# Designing a nanobody against a DUF2914 domain-containing protein

The target is a DUF2914 domain-containing protein from Nautiliaceae.

Target sequence: MKKILLLCFTLITLFGYDVKEFVTCKDVQNLTPVEITDKFTTADKKVYAFAYFTNIEENSLIDFIWEKEVNGIWKLYADIQLPIFAGVRWRTYSNITIRPFFTGKWRVSIVEGNDTIDTKEFYITEANETK

Starting nanobody, numbered sequentially along the chain: QVQLQESGGGLVQAGGSLRLSCAASGSSISKYINGWYRQAPGKEREFVAAINLDGSTIYADSVKGRFTISRDNAKNTVYLQMNSLKPEDTAVYYCAVSYPEGGSILYWGQGTQVTVSS

Predicted starting complex, target first:
């Protein structure tokens, strides 16, 4: 009778790395997210999505998938593929430039191949006018 | 400070080959992750290939098996050998360097145009 070989399979991660952090923010400086938030305005310049991977077993490609919700349907805005090298840690980010008509509900996902690793929703609202 | 200058671009027929060079000055390329990126008109700049300090490489899916990144530390130069070129490969190609263990680009080159005619 074999001892529980199934338990050994449950210890193996699917992606060969850990995601230590995945956030949206207003800036990235020295590979560090600045002003982590899910709320932006049209007066902000960019939305950043920052991802921090650890214990990376093999070289991989990660996509940042940016989508806007339009009439209840997620519409692809951008697909930005970036490398992560095997090693102890890898920090990377993608961004979009905010335009006036970008108000609404958004999400950004990190994806490897066909597998979504994580998703963050965020909102862009119109900047307040004077008064 | 690192200065990067690409060369070797030009016009080539589909199926052809080009070899891009990126000459660096101001610091040794061996301290950095070296990469190639490209930007077609009206599109975002996209990743093409990178080589780590230990010589391991990563390629975008669209170029795997056709492009090869390499470097010559003695000449302080990074190369991109591009084979089996397609019209979709038409873009301005940029070399870049980044920190070890991170994807943030420190320095960009000026870019070289590659045009692939059908």
């Amino acid at each position: 009778m074999k001892k529980i070989l199934l338990l050994c399979f449950t210890l193996i991660t699917l992606f060969g790395y850990d995601v230590k952090e995945f956030v949206t923010c207003k800036d990235v400086q020295n590979l560090t997210p600045v002003e982590i938030t899910d709320k932006f305005t049209t007066a902000d310049k960019k939305v950043y999505a920052f991802a921090y991977f650890t214990n990376i077993e093999e070289n991989s490609l990660i996509d940042f998938i940016w989508e806007k919700e339009v009439n209840g349907i997620w519409k692809l805005y951008a697909d930005i593929q970036l490398p992560i090298f095997a090693g102890v840690r890898w920090r990377t980010y993608s961004n979009i430039t905010i335009r006036p008509f970008f108000t609404g509900k958004w999400r950004v996902s990190i994806v490897e191949g066909n597998d979504t690793i994580d998703t963050k929703e965020f909102y862009i609202t119109e900047a307040n006018e004077t008064k | 400070q690192v200065q990067l200058q690409e060369s070797g671009g030009g016009l080539v027929q589909a199926g052809g080959s080009l070899r891009l060079s990126c000459a660096a000055s101001g610091s040794s390329i061996s301290k950095y992750i070296n990469g190639w990126y490209r930007q077609a008109p009206g599109k975002e700049r996209e990743f093409v290939a990178a080589i780590n300090l230990d010589g391991s490489t990563i390629y975008a899916d669209s170029v795997k098996g056709r492009f090869t990144i390499s470097r010559d530390n003695a000449k302080n130069t990074v190369y991109l050998q591009m084979n089996s070129l397609k019209p979709e490969d038409t873009a301005v190609y940029y070399c870049a360097v980044s920190y070890p263990e991170g994807g943030s680009i420190l320095y960009w080159g000026q870019g070289t145009q590659v045009t692939v005619s059908s």

All structures and effects on binding here are a prediction model's estimates, and none has been measured.

## 1. N52E

What does N52E, an acidic substitution in the nanobody's CDR2, do to the starting design? It is predicted to weaken binding sharply. The asparagine lies against target F85, and the longer glutamate reaches both F85 and W90. The extra reach probably comes at a price, since aromatic rings are poor company for a carboxylate. The starting design remains the current lead.

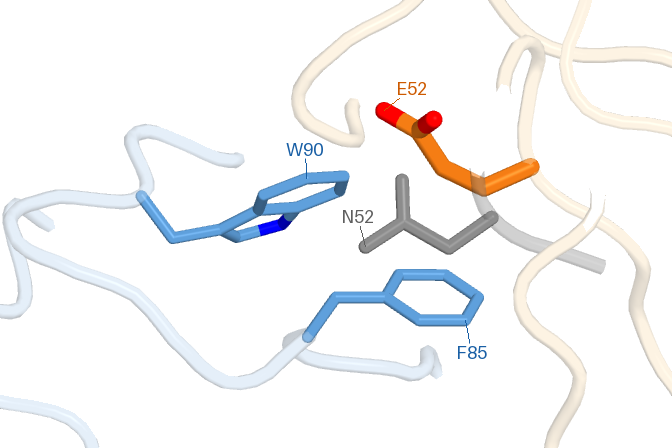
N52E beside target F85 and W90, with the old side chain in gray, the new one in orange and target residues in blue. Only one of the repeated predictions is pictured each time, with dashes for its possible hydrogen bonds; some don't hold up in repeat predictions, and the text doesn't count them.

## 2. I51T/T57G/G103R

How does I51T/T57G/G103R fare, with two mutations in CDR2 and one in CDR3? Computed binding goes down, and the variant is dropped. Position 51 loses a faint contact with target F85, and position 57 loses its hydrogen bond to the backbone or side chain of target N59. Binder G103 pairs backbone to backbone with target R91, whereas arginine only grazes L31, W90 and R91. Any of these losses could contribute.

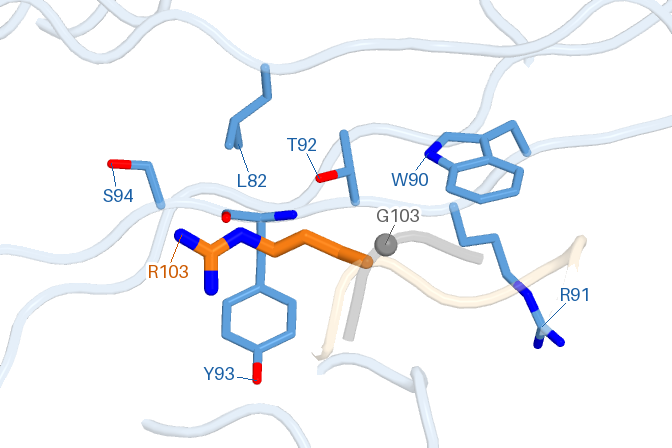
G103R near target W90, R91, T92 and Y93.

## 3. I58M

Can I58M put methionine in the middle of the CDR2 contact? The mutation is predicted to be tolerated, with no real gain. Isoleucine rests on target N59, L61, P83 and F85, and methionine keeps these and adds S60. A flexible, nonpolar chain seems a fair substitute on this largely hydrophobic patch. The current lead keeps I58.

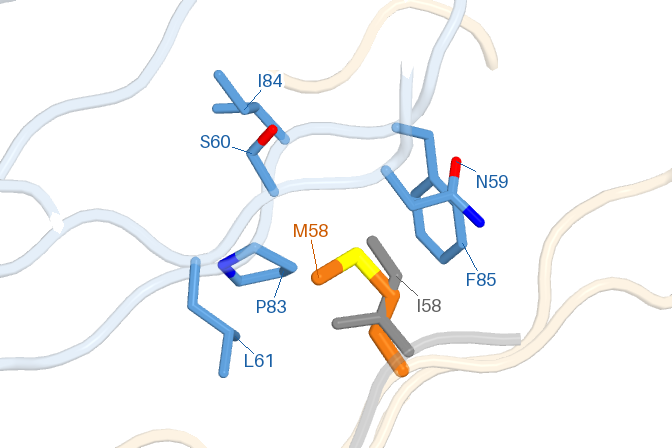
I58M against target N59, S60, L61, P83 and F85.

## 4. N52Q/I58S

What happens when N52Q/I58S lengthens one CDR2 side chain and shortens another? The variant is much less likely to bind, by the model, which finds no convincing way to dock it. Serine would leave much of the target's L61 and P83 patch uncovered, and glutamine may be too long beside target F85. Their separate effects are unknown, and neither is kept.

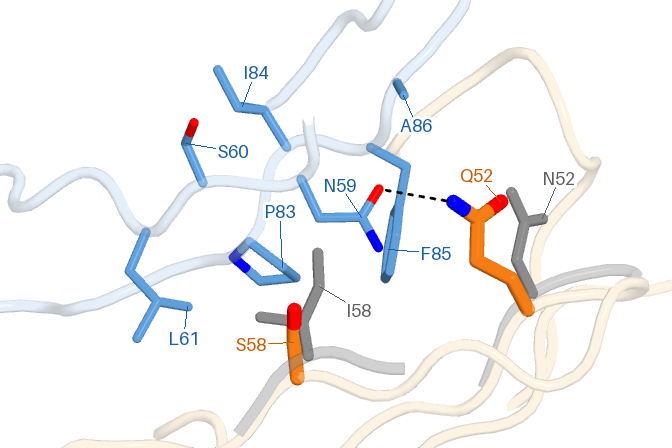
N52Q/I58S with target N59, L61, P83 and F85.

## 5. N52G/I58F

And if the size changes are reversed, with N52G/I58F? The modelled interface deteriorates. Glycine retains only a trace of the asparagine's contact with target F85. Phenylalanine covers target N59, S60, L61 and P83 but gives up F85. That ring thus loses cover from two sides, a plausible reason for the decline. The current lead is unchanged.

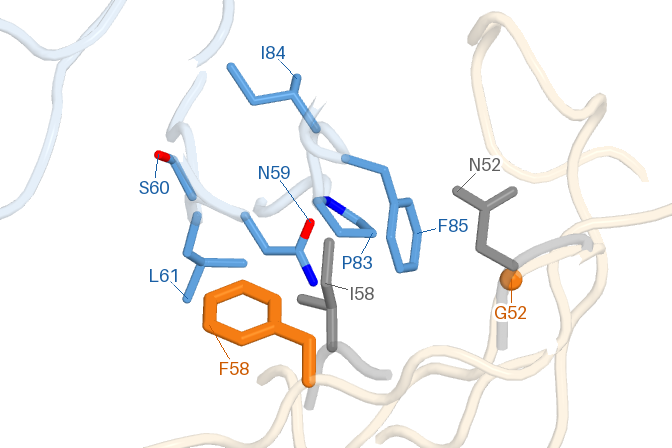
N52G/I58F around target N59, L61, P83 and F85.

## 6. I33Y/E101Q/G102P

What comes of I33Y/E101Q/G102P, spanning CDR1 and CDR3? It is predicted to be very damaging and is set aside. Tyrosine meets target F85 and W90, as isoleucine does. Glutamine still touches target R89 but lacks the glutamate's salt bridge to it and its backbone pairing with R91. Proline, like the glycine it replaces, hardly engages the target, though it may restrict the loop. The blame cannot be assigned to one mutation.

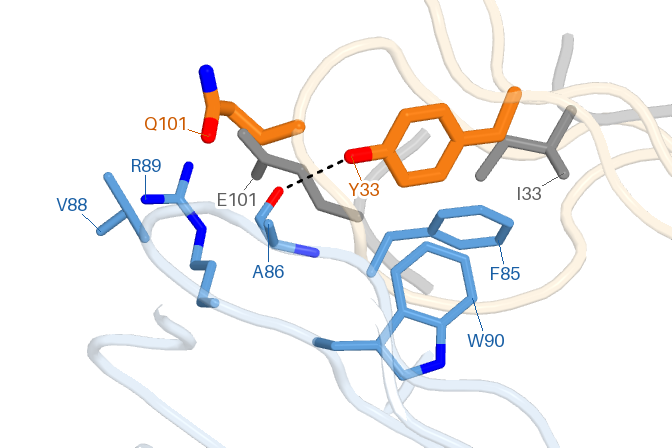
I33Y and E101Q near target F85, R89 and W90.

## 7. I58F/Y59F/G102L

How do the nonpolar replacements in I58F/Y59F/G102L compare with the current lead? Computed binding stays about level, so they are not adopted. Binder F58 keeps the isoleucine's partners, this time including target F85, and adds S60. Binder position 59 loses a marginal contact with target L61. Leucine, unlike the loosely placed G102, settles against target L31 and Y93 and pairs with the R91 backbone. Meanwhile binder G103 loses its bond to R91 and I33 leaves target F85, so gains and losses may cancel.

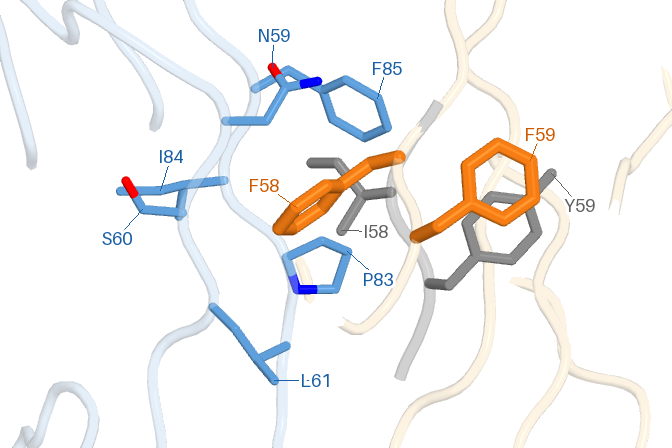
I58F/Y59F by target N59, L61, P83 and F85.

## 8. I58T/G103R

Where does I58T/G103R take the design? Binding is predicted to weaken greatly, and no reliable pose emerges. Threonine keeps isoleucine's branching but offers less nonpolar surface to target L61 and P83. Arginine again replaces the glycine that pairs with target R91, putting one positive charge near another. Either could be harmful, and both are discarded.

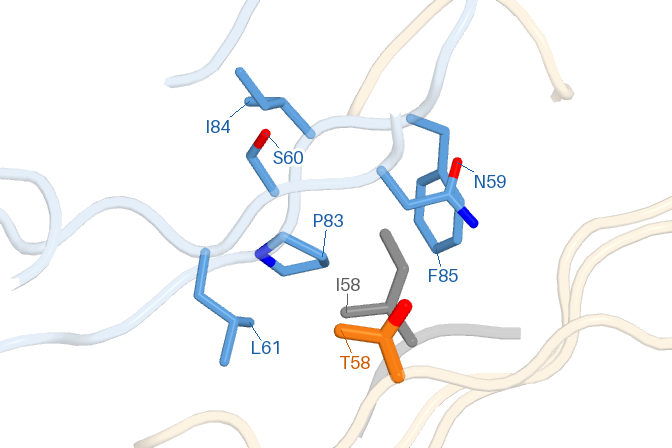
I58T beside target N59, L61, P83 and F85.

## 9. A50R

What is the effect of A50R alone, at the start of CDR2? The nanobody becomes far less likely to bind, by the model, and has no dependable placement on the target. The alanine's methyl group sits directly against target F85. A long, charged side chain presumably cannot fit into this close, nonpolar contact, so A50 stays.

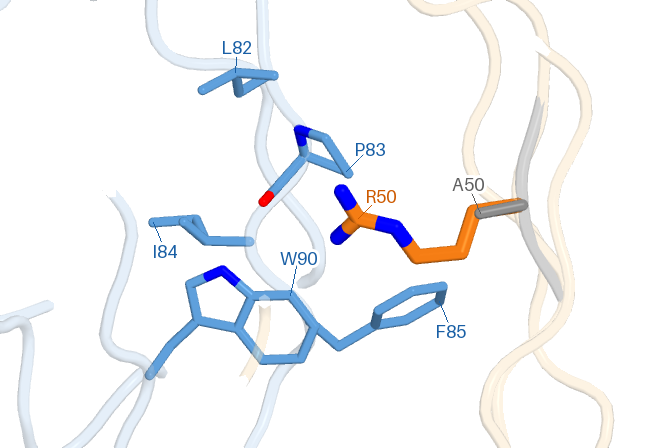
A50R laid onto the earlier design's pose, near target P83, F85 and W90.

## 10. I58K/G102D

How does the interface respond to the two charges of I58K/G102D? Computed binding falls. Aspartate goes beyond the glycine's glancing contacts, touching target L31 and forming a salt bridge with R91. Lysine, however, meets only target N59 and S60, abandoning L61, P83 and F85. The new ion pair apparently cannot pay for the lost hydrophobic contact, and the starting design is still the current lead.

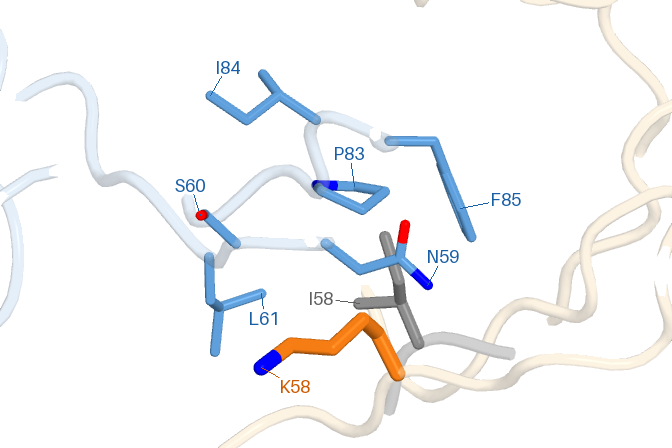
I58K with target N59, S60, L61, P83 and F85.

## 11. I58L

Does it matter if I58L simply moves a branch along the side chain? It is predicted to strengthen binding greatly, and the variant becomes the current lead. Leucine keeps target N59, L61 and P83, adds S60 and releases F85. Framework residues Y37 and F47 gain hydrogen bonds to target Q81, and binder A50 moves from F85 to P83, although binder E101 and G103 lose their backbone bonds to target R91.

Leucine's shape may let the framework seat better. Similar Q81 bonds appear in variant 7 without a benefit, so they are unlikely to be the whole explanation.

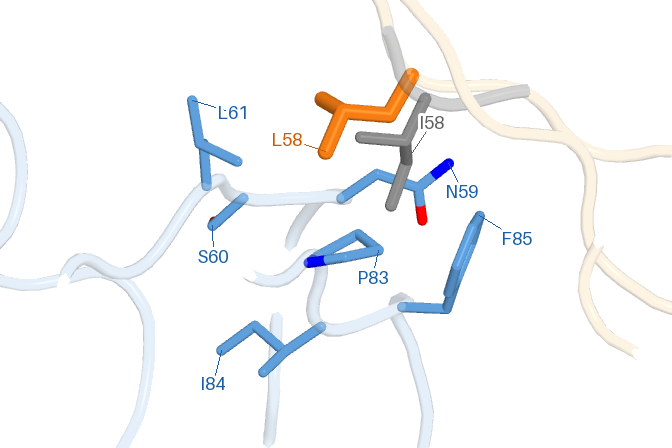
I58L against target N59, S60, L61, P83 and F85.

## 12. S104P/I105F

With L58 in place, what do the two CDR3 rings of S104P/I105F bring? The modelled interface improves, and both mutations join the current lead. Serine's backbone pairing with target Y93 and hydrogen bond to N95 give way to proline resting on L82 and Y93. Phenylalanine extends the isoleucine's contact with target L82 to P83. Binder G103 also regains its bond to target R91, while E101 loses a salt bridge to that residue. Broader nonpolar contact and a stiffer loop may both help, but neither mutation is tested alone.

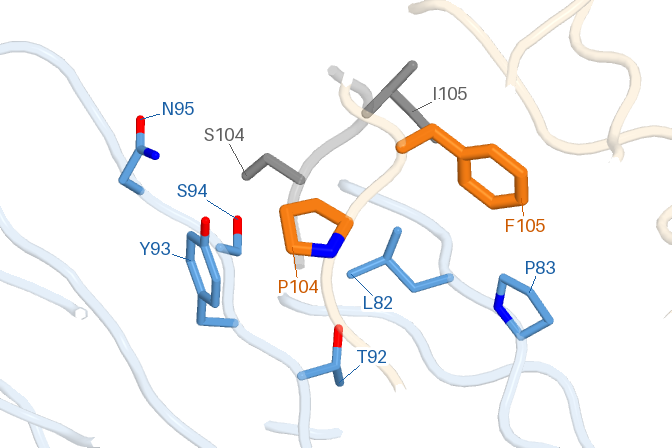
S104P/I105F near target L82, P83, Y93 and N95.

## 13. A50G/L58Q/F105V

What follows from A50G/L58Q/F105V, which touches both CDR2 and CDR3? Computed binding drops steeply, and the nanobody shifts on the target. Glycine loses the alanine's contact with target P83, glutamine holds only L61 and F85, and valine no longer reaches L82 or P83. All three positions let go of P83, which probably undermines the pose. Framework bonds from Y37 to target Q81 and from E44 to target D79 also disappear. The current lead stands.

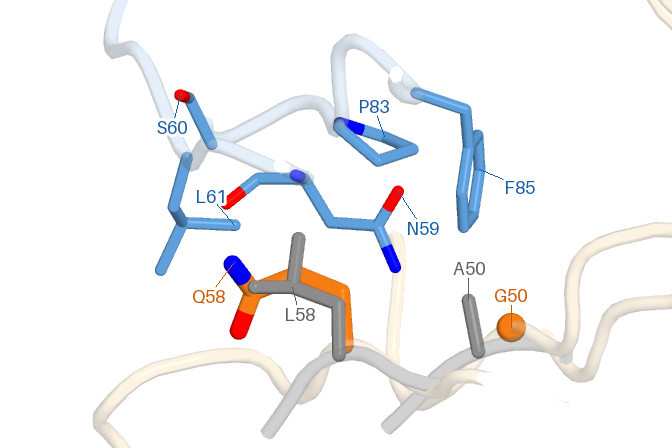
A50G and L58Q near target L61, P83 and F85.

## 14. A50I/S56N/L58D

How does CDR2 behave with A50I/S56N/L58D? The combination is predicted to be severely damaging and is not kept. The pose moves again, with isoleucine meeting target F85 where alanine meets P83. Position 56 loses its hydrogen bond to target N59. Aspartate makes one there but surrenders all of leucine's packing, and the same framework bonds are lost. A carboxylate seems ill suited to covering target L61 and P83, though the other mutations may share responsibility.

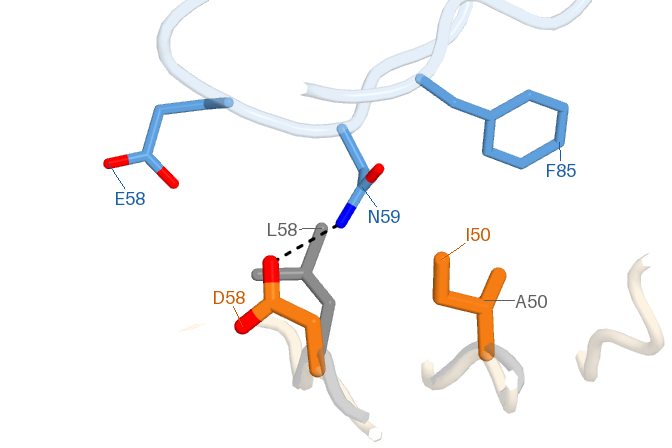
A50I and L58D near target E58, N59 and F85, with the old binder laid onto the new pose.

## 15. L58W/L106I

What about L58W/L106I, pairing a large aromatic in CDR2 with an isomer swap in CDR3? The modelled interface deteriorates markedly, so both leucines stay. Tryptophan touches the same target residues as leucine: N59, S60, L61 and P83. Position 106 loses only a faint contact with target Y93. Elsewhere, binder S56 parts from target N59, and binder P104 from target L82. Tryptophan may be too bulky, but the contacts do not fully explain so large a decline.

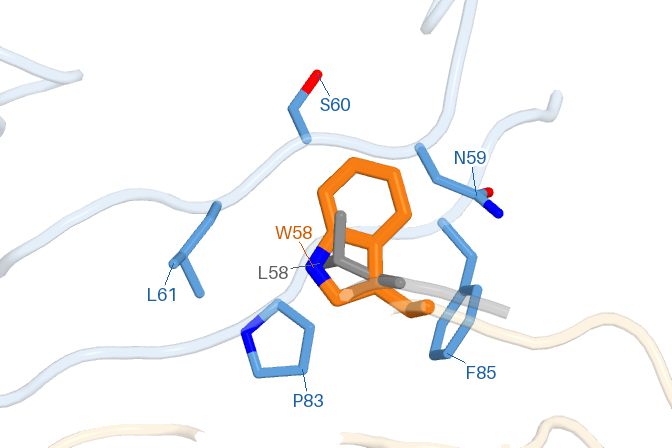
L58W against target N59, S60, L61 and P83.

## 16. G103Y

What does G103Y do on its own in CDR3? It is predicted to weaken binding substantially. Tyrosine reaches target L31 but forfeits the glycine's backbone pairing with R91. Although binder E101 picks up bonds to R91, binder P104 slips off target L82 and F47 loses its bond to target Q81. Together with the two G103R variants, this suggests that a large side chain here disturbs the loop's fit. Glycine is retained.

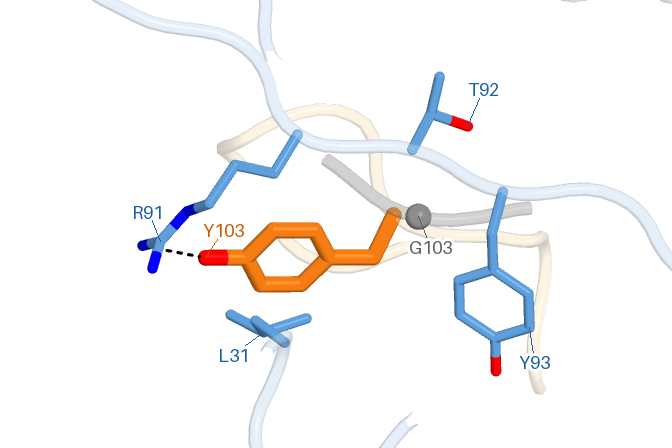
G103Y near target L31, R91, T92 and Y93.

## 17. G102F

How does an aromatic ring fare one position earlier, in G102F? The variant is less likely to bind, by the model, and is dropped. Glycine merely brushes the target, while phenylalanine lies against L31, R91 and Y93. Yet binder I33 loses target F85, and binder P104 trades target L82 for T92. Leucine here also accompanies the loss of that I33 contact, in a variant with no net change, so filling this space may come at the expense of packing elsewhere.

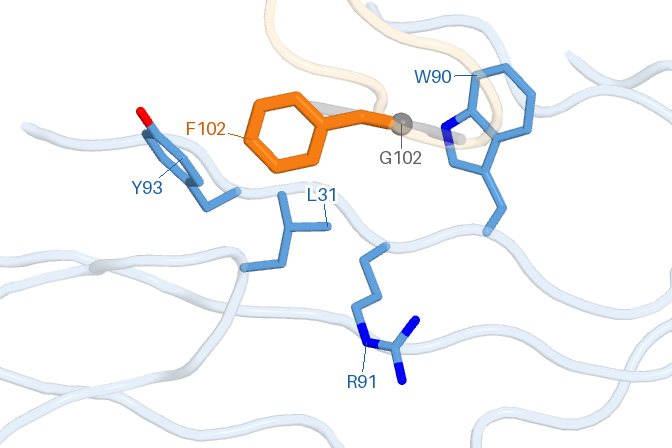
G102F among target L31, W90, R91 and Y93.

## 18. N52A/S98G/Y99D

What results from the smaller side chains of N52A/S98G/Y99D? Computed binding goes up, and the variant becomes the current lead. Alanine preserves the asparagine's contact with target F85 without placing a polar group against the ring. In CDR3, position 98 makes no lasting target contact before or after, and D99 only skims target W90, which the tyrosine does not steadily reach. A small, nonpolar residue at 52 fits the earlier results, but the contacts change too little to show which mutation helps.

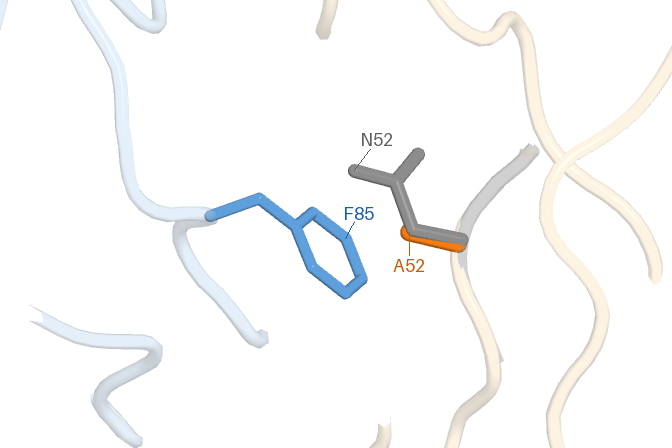
N52A beside target F85.

## What this target wants from a binder

The best design overall is variant 18, carrying N52A/I58L/S98G/Y99D/S104P/I105F. It is predicted to bind much more strongly than the starting nanobody, with a confidently modelled interface.

Final sequence: QVQLQESGGGLVQAGGSLRLSCAASGSSISKYINGWYRQAPGKEREFVAAIALDGSTLYADSVKGRFTISRDNAKNTVYLQMNSLKPEDTAVYYCAVGDPEGGPFLYWGQGTQVTVSS

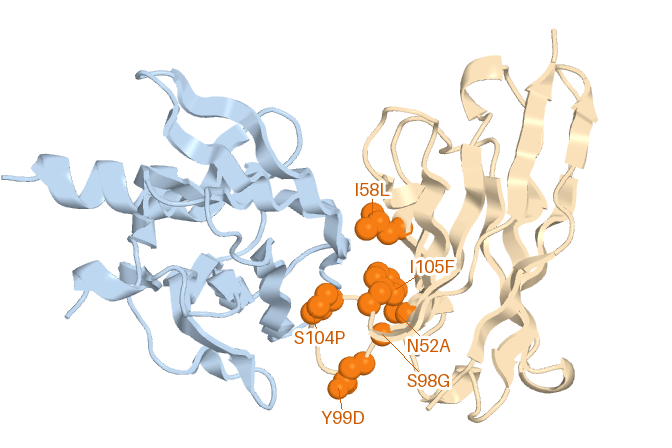
The final complex, with the target in pale blue, the binder in pale orange and side chains that differ from the start as orange spheres.

The predictions favor close, nonpolar cover of target L61, P83 and F85. Binder position 58 prefers leucine, which gives the clearest gain from a single mutation. Methionine, and phenylalanine in one combination, only match isoleucine, and every variant with a polar, charged or tryptophan residue there does worse. Around target F85, the favored arrangement is alanine at binder positions 50 and 52, with I33 bridging to target W90.

In CDR3, the predictions favor glycine at 103 for backbone pairing with target R91, followed by P104 and F105 over target L82, Y93 and P83. Hydrogen bonds complete the modelled interface: binder S56 and T57 to target N59, framework Y37 and F47 to target Q81, and framework E44 to target D79.

The changes to avoid, by the model, are arginine at binder position 50, glutamate at 52 and large side chains at 103. No replacement for G102 brings a net gain either, and extra contacts or salt bridges seem to count for little when they displace the packing already in place.